Biochemist: The target is an Smr domain-containing protein from Acidobacteriota, possibly just one domain of it.

Target sequence: MSLTIKTVNLKSDMPSVEEALQRLARELAIARKENVTLLKIIHGYGSTGAGGDIRIAVQRRLHDQIQEGQVRGCIFGENWSKTDDTTWRLLQAHSELKSDPHLGRRNQGITVVLL

Starting antibody Fv: VH: EVQLVESGGGLVQPGGSLRLSCAASGFTFSDYYIHWVRQAPGKGLEWVASIRPYSGTTYYADSVKGRFTISADTSKNTAYLQMNSLRAEDTAVYYCARIDAEKNITFFVYWGQGTLVTVSS VL: DIQMTQSPSSLSASVGDRVTITCRASQSIGDRLAWYQQKPGKAPKLLIYSASNLVSGVPSRFSGSRSGTDFTLTISSLQPEDFATYYCQQNKGVIFTFGQGTKVEIK

The predicted pose of the binder on its target:
């Protein structure tokens, strides 16, 4: 399976949590239509205020999508490393990801979605 | 530590009712679907019903639609299976179960010990 | 509705034997299949998820594979603790179905 990666920023233009979730839904739909296999979500984290609330809401929605079979899985940015089982399996299947600049950085501002 | 504990099983006559409980601990209860899976004596596993406590979204197997109702009380971290119009073929051990979404495992990792329901005259 | 046809219903084997159990889906389910082990009086235990992924802590003698809608659980060298009943399960969508089970007995 070839690897198709897309990055989207859910916090640009200082959205509300609801607006960020609506953008997430649109970007997931677009990514599926474009056969994206790995979607990197930039949602931010607590140091910017609104980023913390957006992160929590986005991660909860993706958690639901996993349970409903809509996504294959997700990797929170703090777990985007070789020590995470899901990340490790992905690196074995797609060795080009070993050069990803977010790998091992424990960046709480991103989540990697497996489609 | 994730734990699921079933209770409420027992002996009931055909046409009767029984309510099962699944007490959950060690995780944020409202965030997870809770599933009921049953196993008749000497038989295989059958999925029965599922609930997402936060939204109240439910799903049922065709074999129990209209007779069973799954519900949840988030203040008690407990899911319930209300079983009405019970039949002999509902005799089974009833398990509650959950996936491990944190590890991206979309199959049942966590199971309770089960509670026996016997429907007999 | 997706039916899972599991075979054989039972088998007898000796310690050290290679055991294979198969499960066929009535329609395409991709890799959305798991294998469970169940011992008498116990809840099922997940062994393999997504057709071939071994759950952490499960011995490496267990493996899973897929060819189209046909799925196989293999135990490369049967151990005394492997005598149990095995179930496959699909999770495409929100309706789940199990195979009828395969009982592995000591010969």
């Amino acid at each position: 399976m070839s690897l198709t990666i897309k990055t989207v920023n859910l916090k640009s233009d200082m959205p509300s949590v609801e607006e960020a979730l609506q953008r997430l839904a649109r970007e997931l739909a677009i990514a599926r239509k474009e056969n994206v296999t790995l979607l990197k979500i930039i949602h931010g984290y607590g140091s910017t205020g609104a980023g913390g609330d957006i992160r929590i809401a986005v991660q909860r929605r993706l958690h639901d999508q996993i349970q409903e079979g809509q996504v294959r899985g997700c990797i929170f940015g703090e777990n985007w490393s070789k020590t995470d089982d899901t990340t490790w399996r992905l690196l074995q299947a797609h060795s080009e990801l070993k050069s990803d600049p977010h790998l091992g950085r424990r960046n709480q501002g991103i989540t990697v979605v497996l489609l | 530590e994730v734990q699921l504990v079933e209770s409420g099983g027992g002996l009931v006559q055909p046409g009767g009712s029984l309510r099962l409980s699944c007490a959950a601990s060690g995780f944020t209860f409202s965030d997870y679907y809770i599933h009921w899976v049953r196993q008749a004596p000497g038989k295989g596993l059958e999925w029965v019903a599922s609930i997402r406590p936060y939204s109240g979204t439910t799903y049922y197997a065709d074999s129990v639609k209209g007779r069973f109702t799954i519900s949840a009380d988030t203040s008690k971290n407990t899911a319930y299976l209300q079983m009405n119009s019970l039949r002999a073929e509902d005799t089974a051990v009833y398990y509650c179960a959950r996936i491990d979404a944190e590890k991206n495992i979309t199959f049942f990792v966590y199971w309770g010990q089960g509670t026996l329901v016997t429907v007999s005259s | 509705d997706i039916q899972m046809t599991q075979s054989p219903s039972s088998l007898s084997a000796s310690v050290g034997d290679r055991v294979t159990i198969t499960c066929r889906a009535s329609q395409s389910i991709g890799d959305r299949l798991a294998w469970y082990q169940q011992k008498p009086g116990k809840a099922p235990k997940l062994l393999i998820y997504s057709a071939s992924n071994l759950v952490s802590g499960v011995p490496s003698r267990f493996s899973g594979s897929r060819s189209g809608t046909d799925f196989t659980l293999t135990i490369s060298s049967l151990q005394p603790e492997d005598f149990a009943t095995y179930y496959c399960q699909q999770n495409k969508g929100v309706i789940f179905t199990f195979g009828q089970g395969t009982k592995v007995e000591i010969k």

Where is the site?

Structural biologist: Mainly on helical residues His63 to Glu68, the strand from Arg72 to Ile75, and helical Thr86, Arg89 and Leu90. Antibody residues are marked VH or VL and numbered sequentially along each chain; unmarked ones are the target's. All structures and binding effects here are computed, not measured.

Biochemist: What does tyrosine in place of VH Lys103 do to the starting design, our parent?

Structural biologist: It brings a large predicted loss, with no reliable pose. This CDR-H3 lysine only grazes Thr86, so its contacts don't explain the result.

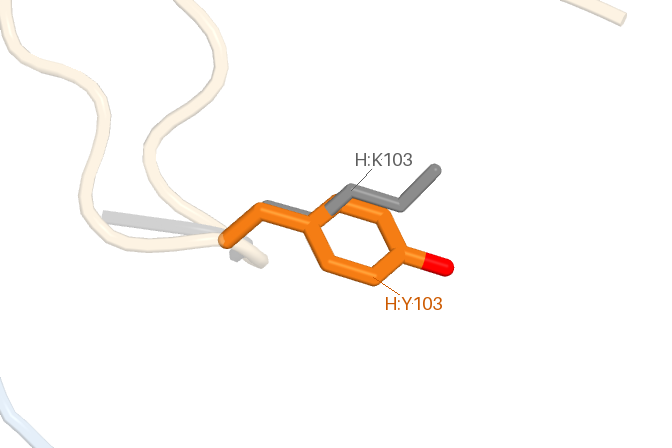
Tyrosine in place of VH Lys103, with old side chains gray, new ones orange and target residues blue, though none is near enough to draw here. Dashes in these pictures mark polar contacts in a single prediction; the text follows the consensus of the predictions, so the two can differ.

Biochemist: And arginines in place of VH Tyr32 and Tyr33, tryptophan in place of VH Arg52, and isoleucine in place of VL Asp31?

Structural biologist: Computed binding goes down sharply, and placement becomes uncertain. In the parent, those CDR-H1 tyrosines hydrogen-bond to His63 and Glu68, while VH Arg52 pairs with Asp64 and VL Asp31 with Arg72. Hydrophobic replacements cannot make those salt bridges, which may contribute.

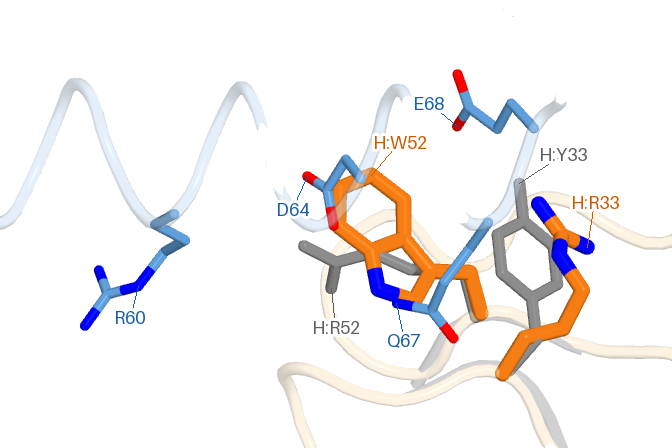
VH Arg33 and Trp52 overlaid on the parent's pose, near Asp64, Gln67 and Glu68.

Biochemist: Threonine in place of VH Tyr33, tyrosine in place of VH Ala101, and glutamate in place of VL Asp31?

Structural biologist: A large predicted loss, without a dependable pose. VH Ala101, in CDR-H3, rests against His63, where a ring might not fit, but the substitutions can't be separated.

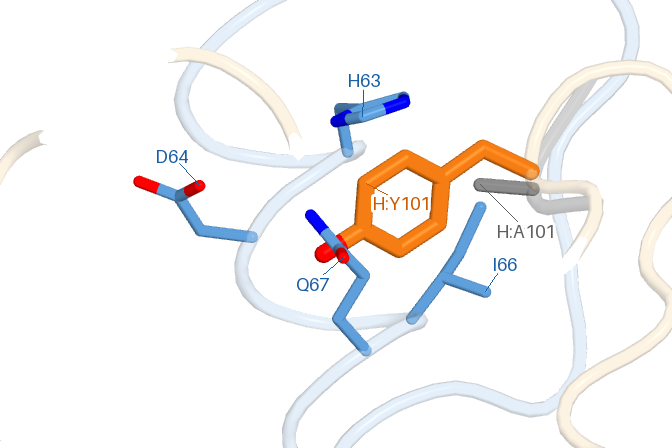
VH Tyr101 overlaid on the parent's pose, near His63, Ile66 and Gln67.

Biochemist: What about aspartate in place of VH Tyr33, valine in place of VH Ile99, and phenylalanine in place of VH Glu102?

Structural biologist: Computed binding goes far down, and no pose is convincing. Aspartate would face the like-charged Glu68, and valine shortens a CDR-H3 side chain lying against Gln67.

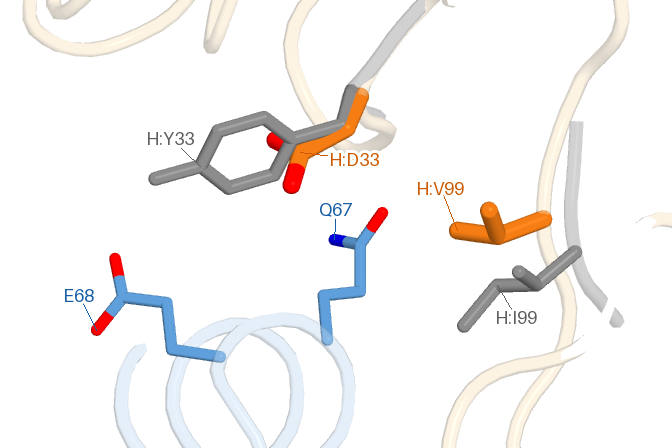
VH Asp33 and Val99 overlaid on the parent's pose, beside Gln67 and Glu68.

Biochemist: Histidine in place of VH Tyr32, leucine in place of VH Ile99, lysine in place of VH Asn104, and glycine in place of VL Tyr49?

Structural biologist: The predicted loss is large, and the antibody sits differently. VH Asn104, in CDR-H3, hydrogen-bonds to Thr86 and the Cys74 backbone; lysine instead lies against Trp88. VH Leu99 has no stable partner, and framework VL Tyr49's bond to Arg89 is gone.

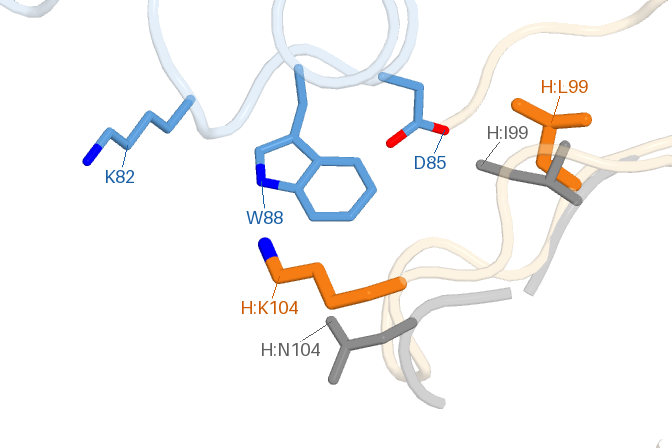
VH Lys104 and Leu99 near Lys82, Asp85 and Trp88, with the parent overlaid on the new pose.

Biochemist: Arginines in place of VH Tyr32 and Glu102, with glutamate in place of VH Thr106?

Structural biologist: Computed binding goes down steeply, leaving the pose unresolved. The ring against His63 is removed, and a charge replaces the threonine touching hydrophobic Ile66. Either could be costly.

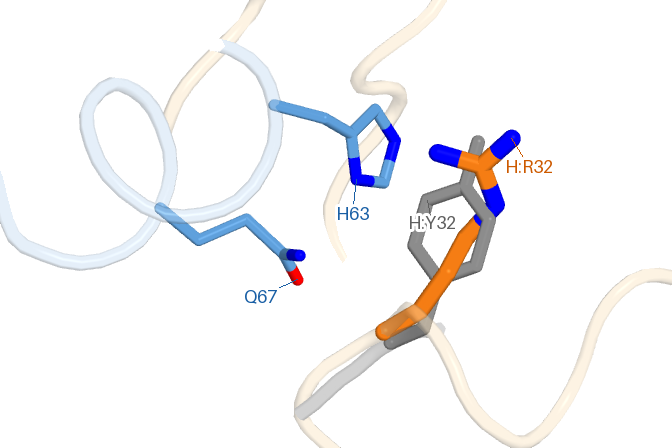
VH Arg32 overlaid on the parent's pose, beside His63 and Gln67.

Biochemist: Isoleucine in place of VH Tyr32, phenylalanine in place of VH Tyr33, and glutamine in place of VL Tyr49?

Structural biologist: That gives a large predicted loss and no trustworthy pose. The hydroxyls available to His63, Glu68 and Arg89 disappear together, perhaps too much polar anchoring to give up.

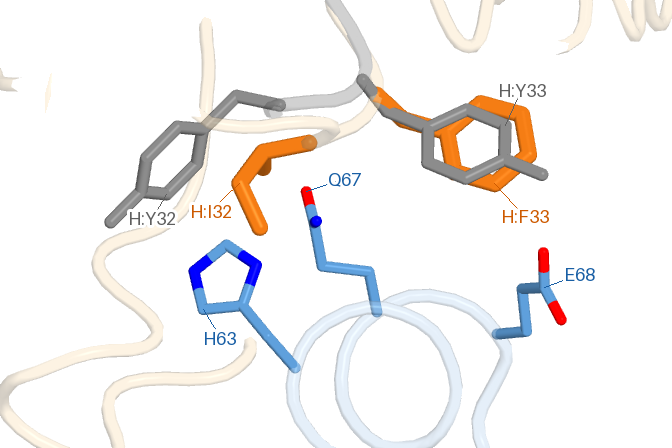
VH Ile32 and Phe33 overlaid on the parent's pose, near His63, Gln67 and Glu68.

Biochemist: Isoleucine in place of VH Tyr33, arginine in place of VH Ser55, tryptophan in place of VL Asn53, and tyrosine in place of VL Gly93?

Structural biologist: A predicted gain, so this becomes the parent. VH Ile33 loses the hydrogen bond to Glu68 but keeps its packing and backbone bond to Gln67. In CDR-H2, VH Arg55 adds a salt bridge to Asp64, despite nearby Arg61. In CDR-L2, VL Trp53 extends the contact with Arg89 to Thr86 and Leu90, while VL Tyr93 finds no lasting partner. The added pairing and packing plausibly outweigh lost salt bridges to Arg60 and Arg72.

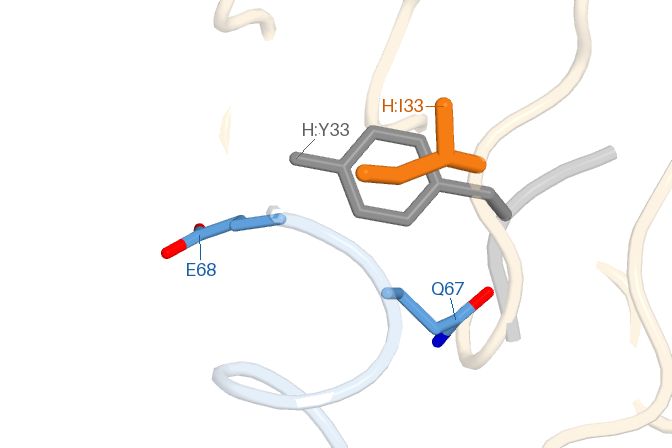
Isoleucine in place of VH Tyr33, beside Gln67 and Glu68.

Biochemist: Arginine in place of VH Ile33, with asparagines in place of VH Arg52 and VL Asp31?

Structural biologist: Computed binding goes up, making this the parent. VH Arg33 forms a salt bridge with Glu68, and VH Asn52 trades salt bridges for hydrogen bonds to Asp64 and Glu68. VL Asn31 only brushes Arg72. VH Arg33 also appeared in an earlier losing design, so its value may depend on its neighbors.

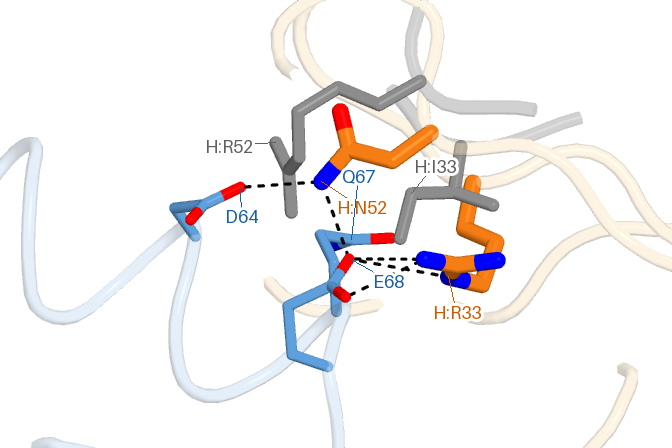
VH Arg33 and Asn52 with Asp64, Gln67 and Glu68.

Biochemist: Alanine in place of VH Thr106, lysine in place of VL Arg32, asparagine in place of VL Trp53, and arginine in place of VL Asn91?

Structural biologist: The result is a large predicted loss. VH Thr106 and VL Arg32 both lie against Arg72, and their replacements don't. VL Asn53 still touches Arg89, but a new bond from VL Arg91 to the Gln67 backbone apparently cannot compensate.

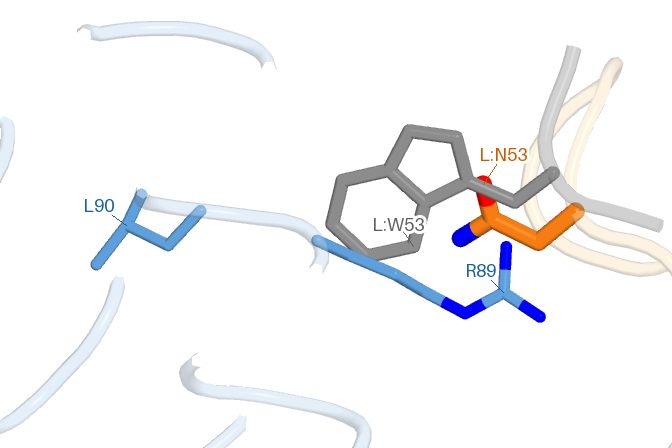
Asparagine in place of VL Trp53, near Arg89 and Leu90.

Biochemist: Glutamine in place of VH Tyr32, tyrosine in place of VH Arg33, asparagine in place of VH Ala101, and glutamate in place of VL Trp53?

Structural biologist: Down goes computed binding, by a lot, with no settled pose. Giving up VH Arg33's salt bridge and the rings against His63 and Arg89 could all matter.

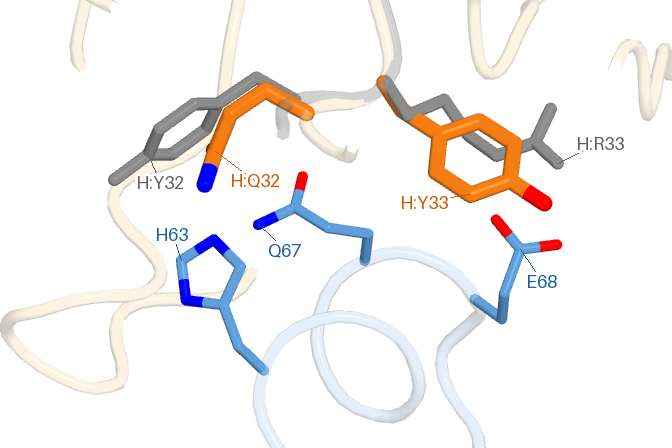
VH Gln32 and Tyr33 overlaid on the parent's pose, near His63, Gln67 and Glu68.

Biochemist: Histidine in place of VH Arg33, asparagine in place of VH Ile99, and glutamate in place of VL Arg32?

Structural biologist: A large predicted loss, with placement in doubt. Glutamate might suit Arg72 better than arginine does, but mostly neutral histidine is a poorer partner for Glu68, and the isoleucine against Gln67 goes too.

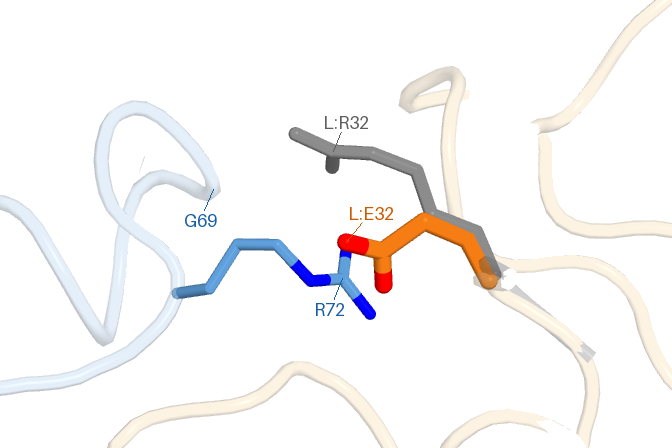
VL Glu32 overlaid on the parent's pose, near Gly69 and Arg72.

Biochemist: Histidine in place of VH Ile99, alone?

Structural biologist: Computed binding goes down heavily, and no reliable pose remains. This isolates the position, suggesting that a polar ring cannot reproduce isoleucine's fit against Gln67.

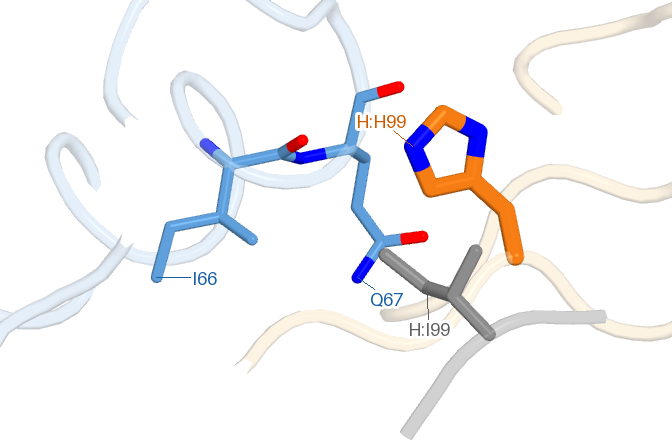
VH His99 overlaid on the parent's pose, beside Ile66 and Gln67.

Biochemist: Isoleucine in place of VH Arg55, leucine in place of VH Asn104, threonine in place of VL Ser50, and valine in place of VL Leu54?

Structural biologist: The predicted loss is large and the pose uncertain. Isoleucine cannot pair with Asp64, and leucine's side chain cannot hydrogen-bond to Cys74 or Thr86. VL Leu54 bonds to Arg89 through its backbone, which valine could in principle preserve.

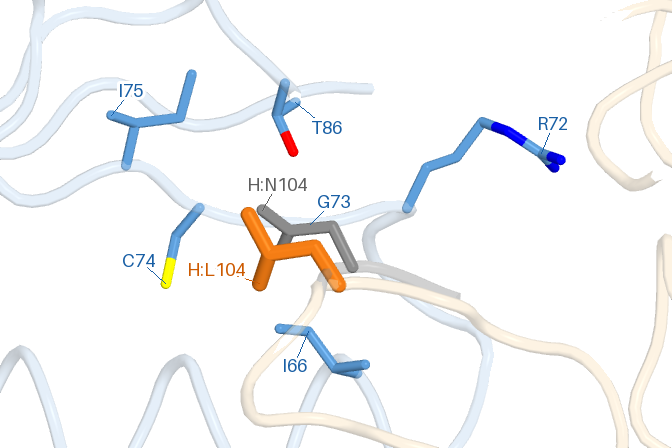
VH Leu104 overlaid on the parent's pose, near Gly73, Cys74 and Thr86.

Biochemist: Proline in place of VH Ala101?

Structural biologist: That is a predicted gain, and the new parent. Alanine only skims His63, Ile66 and Gln67, whereas proline nestles against them, and VH Glu102 gains a hydrogen bond to His63. The compact ring probably fills the space and may stiffen CDR-H3.

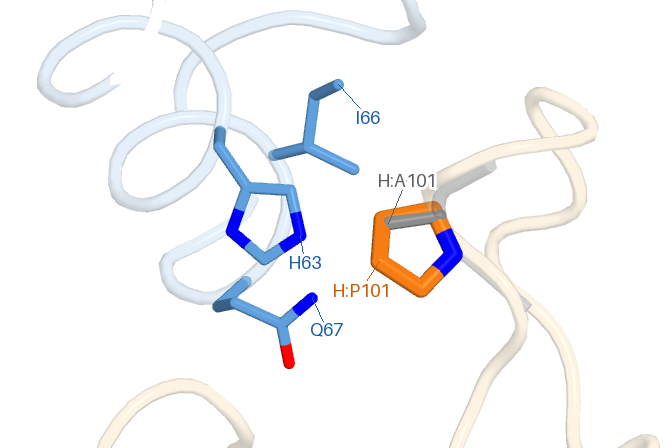
Proline in place of VH Ala101, with His63, Ile66 and Gln67.

Biochemist: Aspartate in place of VH Tyr32, valine in place of VH Asn104, and methionine in place of VL Trp53?

Structural biologist: Computed binding goes far down, without a credible pose. Aromatic surfaces against His63, Arg89 and Leu90 vanish, along with the amide that bonds to Cys74 and Thr86. No single cause stands out.

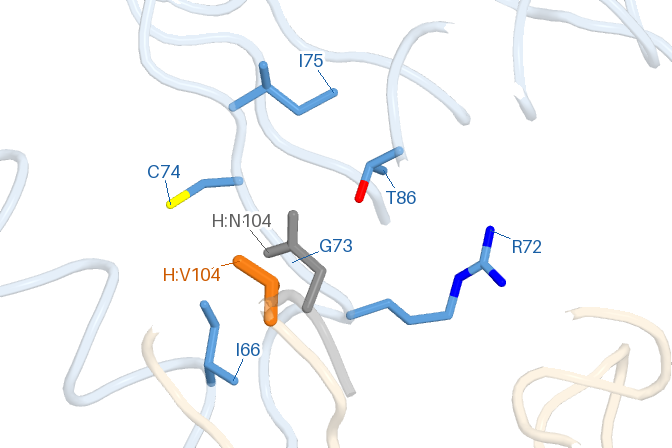
VH Val104 overlaid on the parent's pose, near Gly73, Cys74 and Thr86.

Biochemist: Lysine in place of VH Tyr59, threonine in place of VH Lys103, aspartate in place of VL Arg32, and valine in place of VL Trp53?

Structural biologist: A large predicted loss, with a shifted pose. None of the replacements holds onto the target, so these positions no longer pack against Arg72, Arg89 or Leu90. VL Leu54 also loses its backbone bond to Arg89.

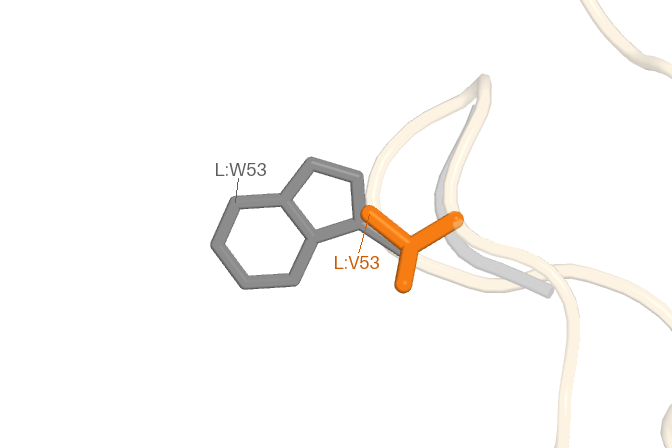
Valine in place of VL Trp53, with the parent overlaid on the new pose and no target residue near enough to draw.

Biochemist: Which design is best overall?

Structural biologist: The proline design, a large predicted gain over the start, with a confidently modelled interface. It carries VH Arg33, Asn52, Arg55 and Pro101, and VL Asn31, Trp53 and Tyr93.

Final sequence: VH: EVQLVESGGGLVQPGGSLRLSCAASGFTFSDYRIHWVRQAPGKGLEWVASINPYRGTTYYADSVKGRFTISADTSKNTAYLQMNSLRAEDTAVYYCARIDPEKNITFFVYWGQGTLVTVSS VL: DIQMTQSPSSLSASVGDRVTITCRASQSIGNRLAWYQQKPGKAPKLLIYSASWLVSGVPSRFSGSRSGTDFTLTISSLQPEDFATYYCQQNKYVIFTFGQGTKVEIK

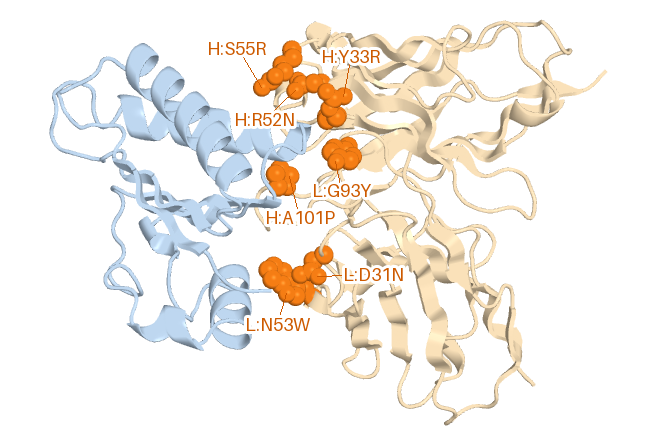
The final complex, with the target pale blue, the antibody pale orange and side chains differing from the start as orange spheres.

Biochemist: So what does this target want?

Structural biologist: The predictions favor positive charges and hydrogen-bond donors facing Asp64 and Glu68, supplied by VH Arg33, Asn52 and Arg55. They favor close packing around His63, Ile66 and Gln67 from VH Tyr32, Ile99 and Pro101, a small amide at VH 104 for Cys74 and Thr86, and a broad aromatic at VL 53 over Arg89 and Leu90.

They disfavor histidine at VH 99 and tyrosine at VH 103, each tested alone. Acid facing Glu68, hydrophobic replacements for VH Asn104 and loss of VH Tyr32's ring also look worth avoiding, though that evidence comes only from combined substitutions.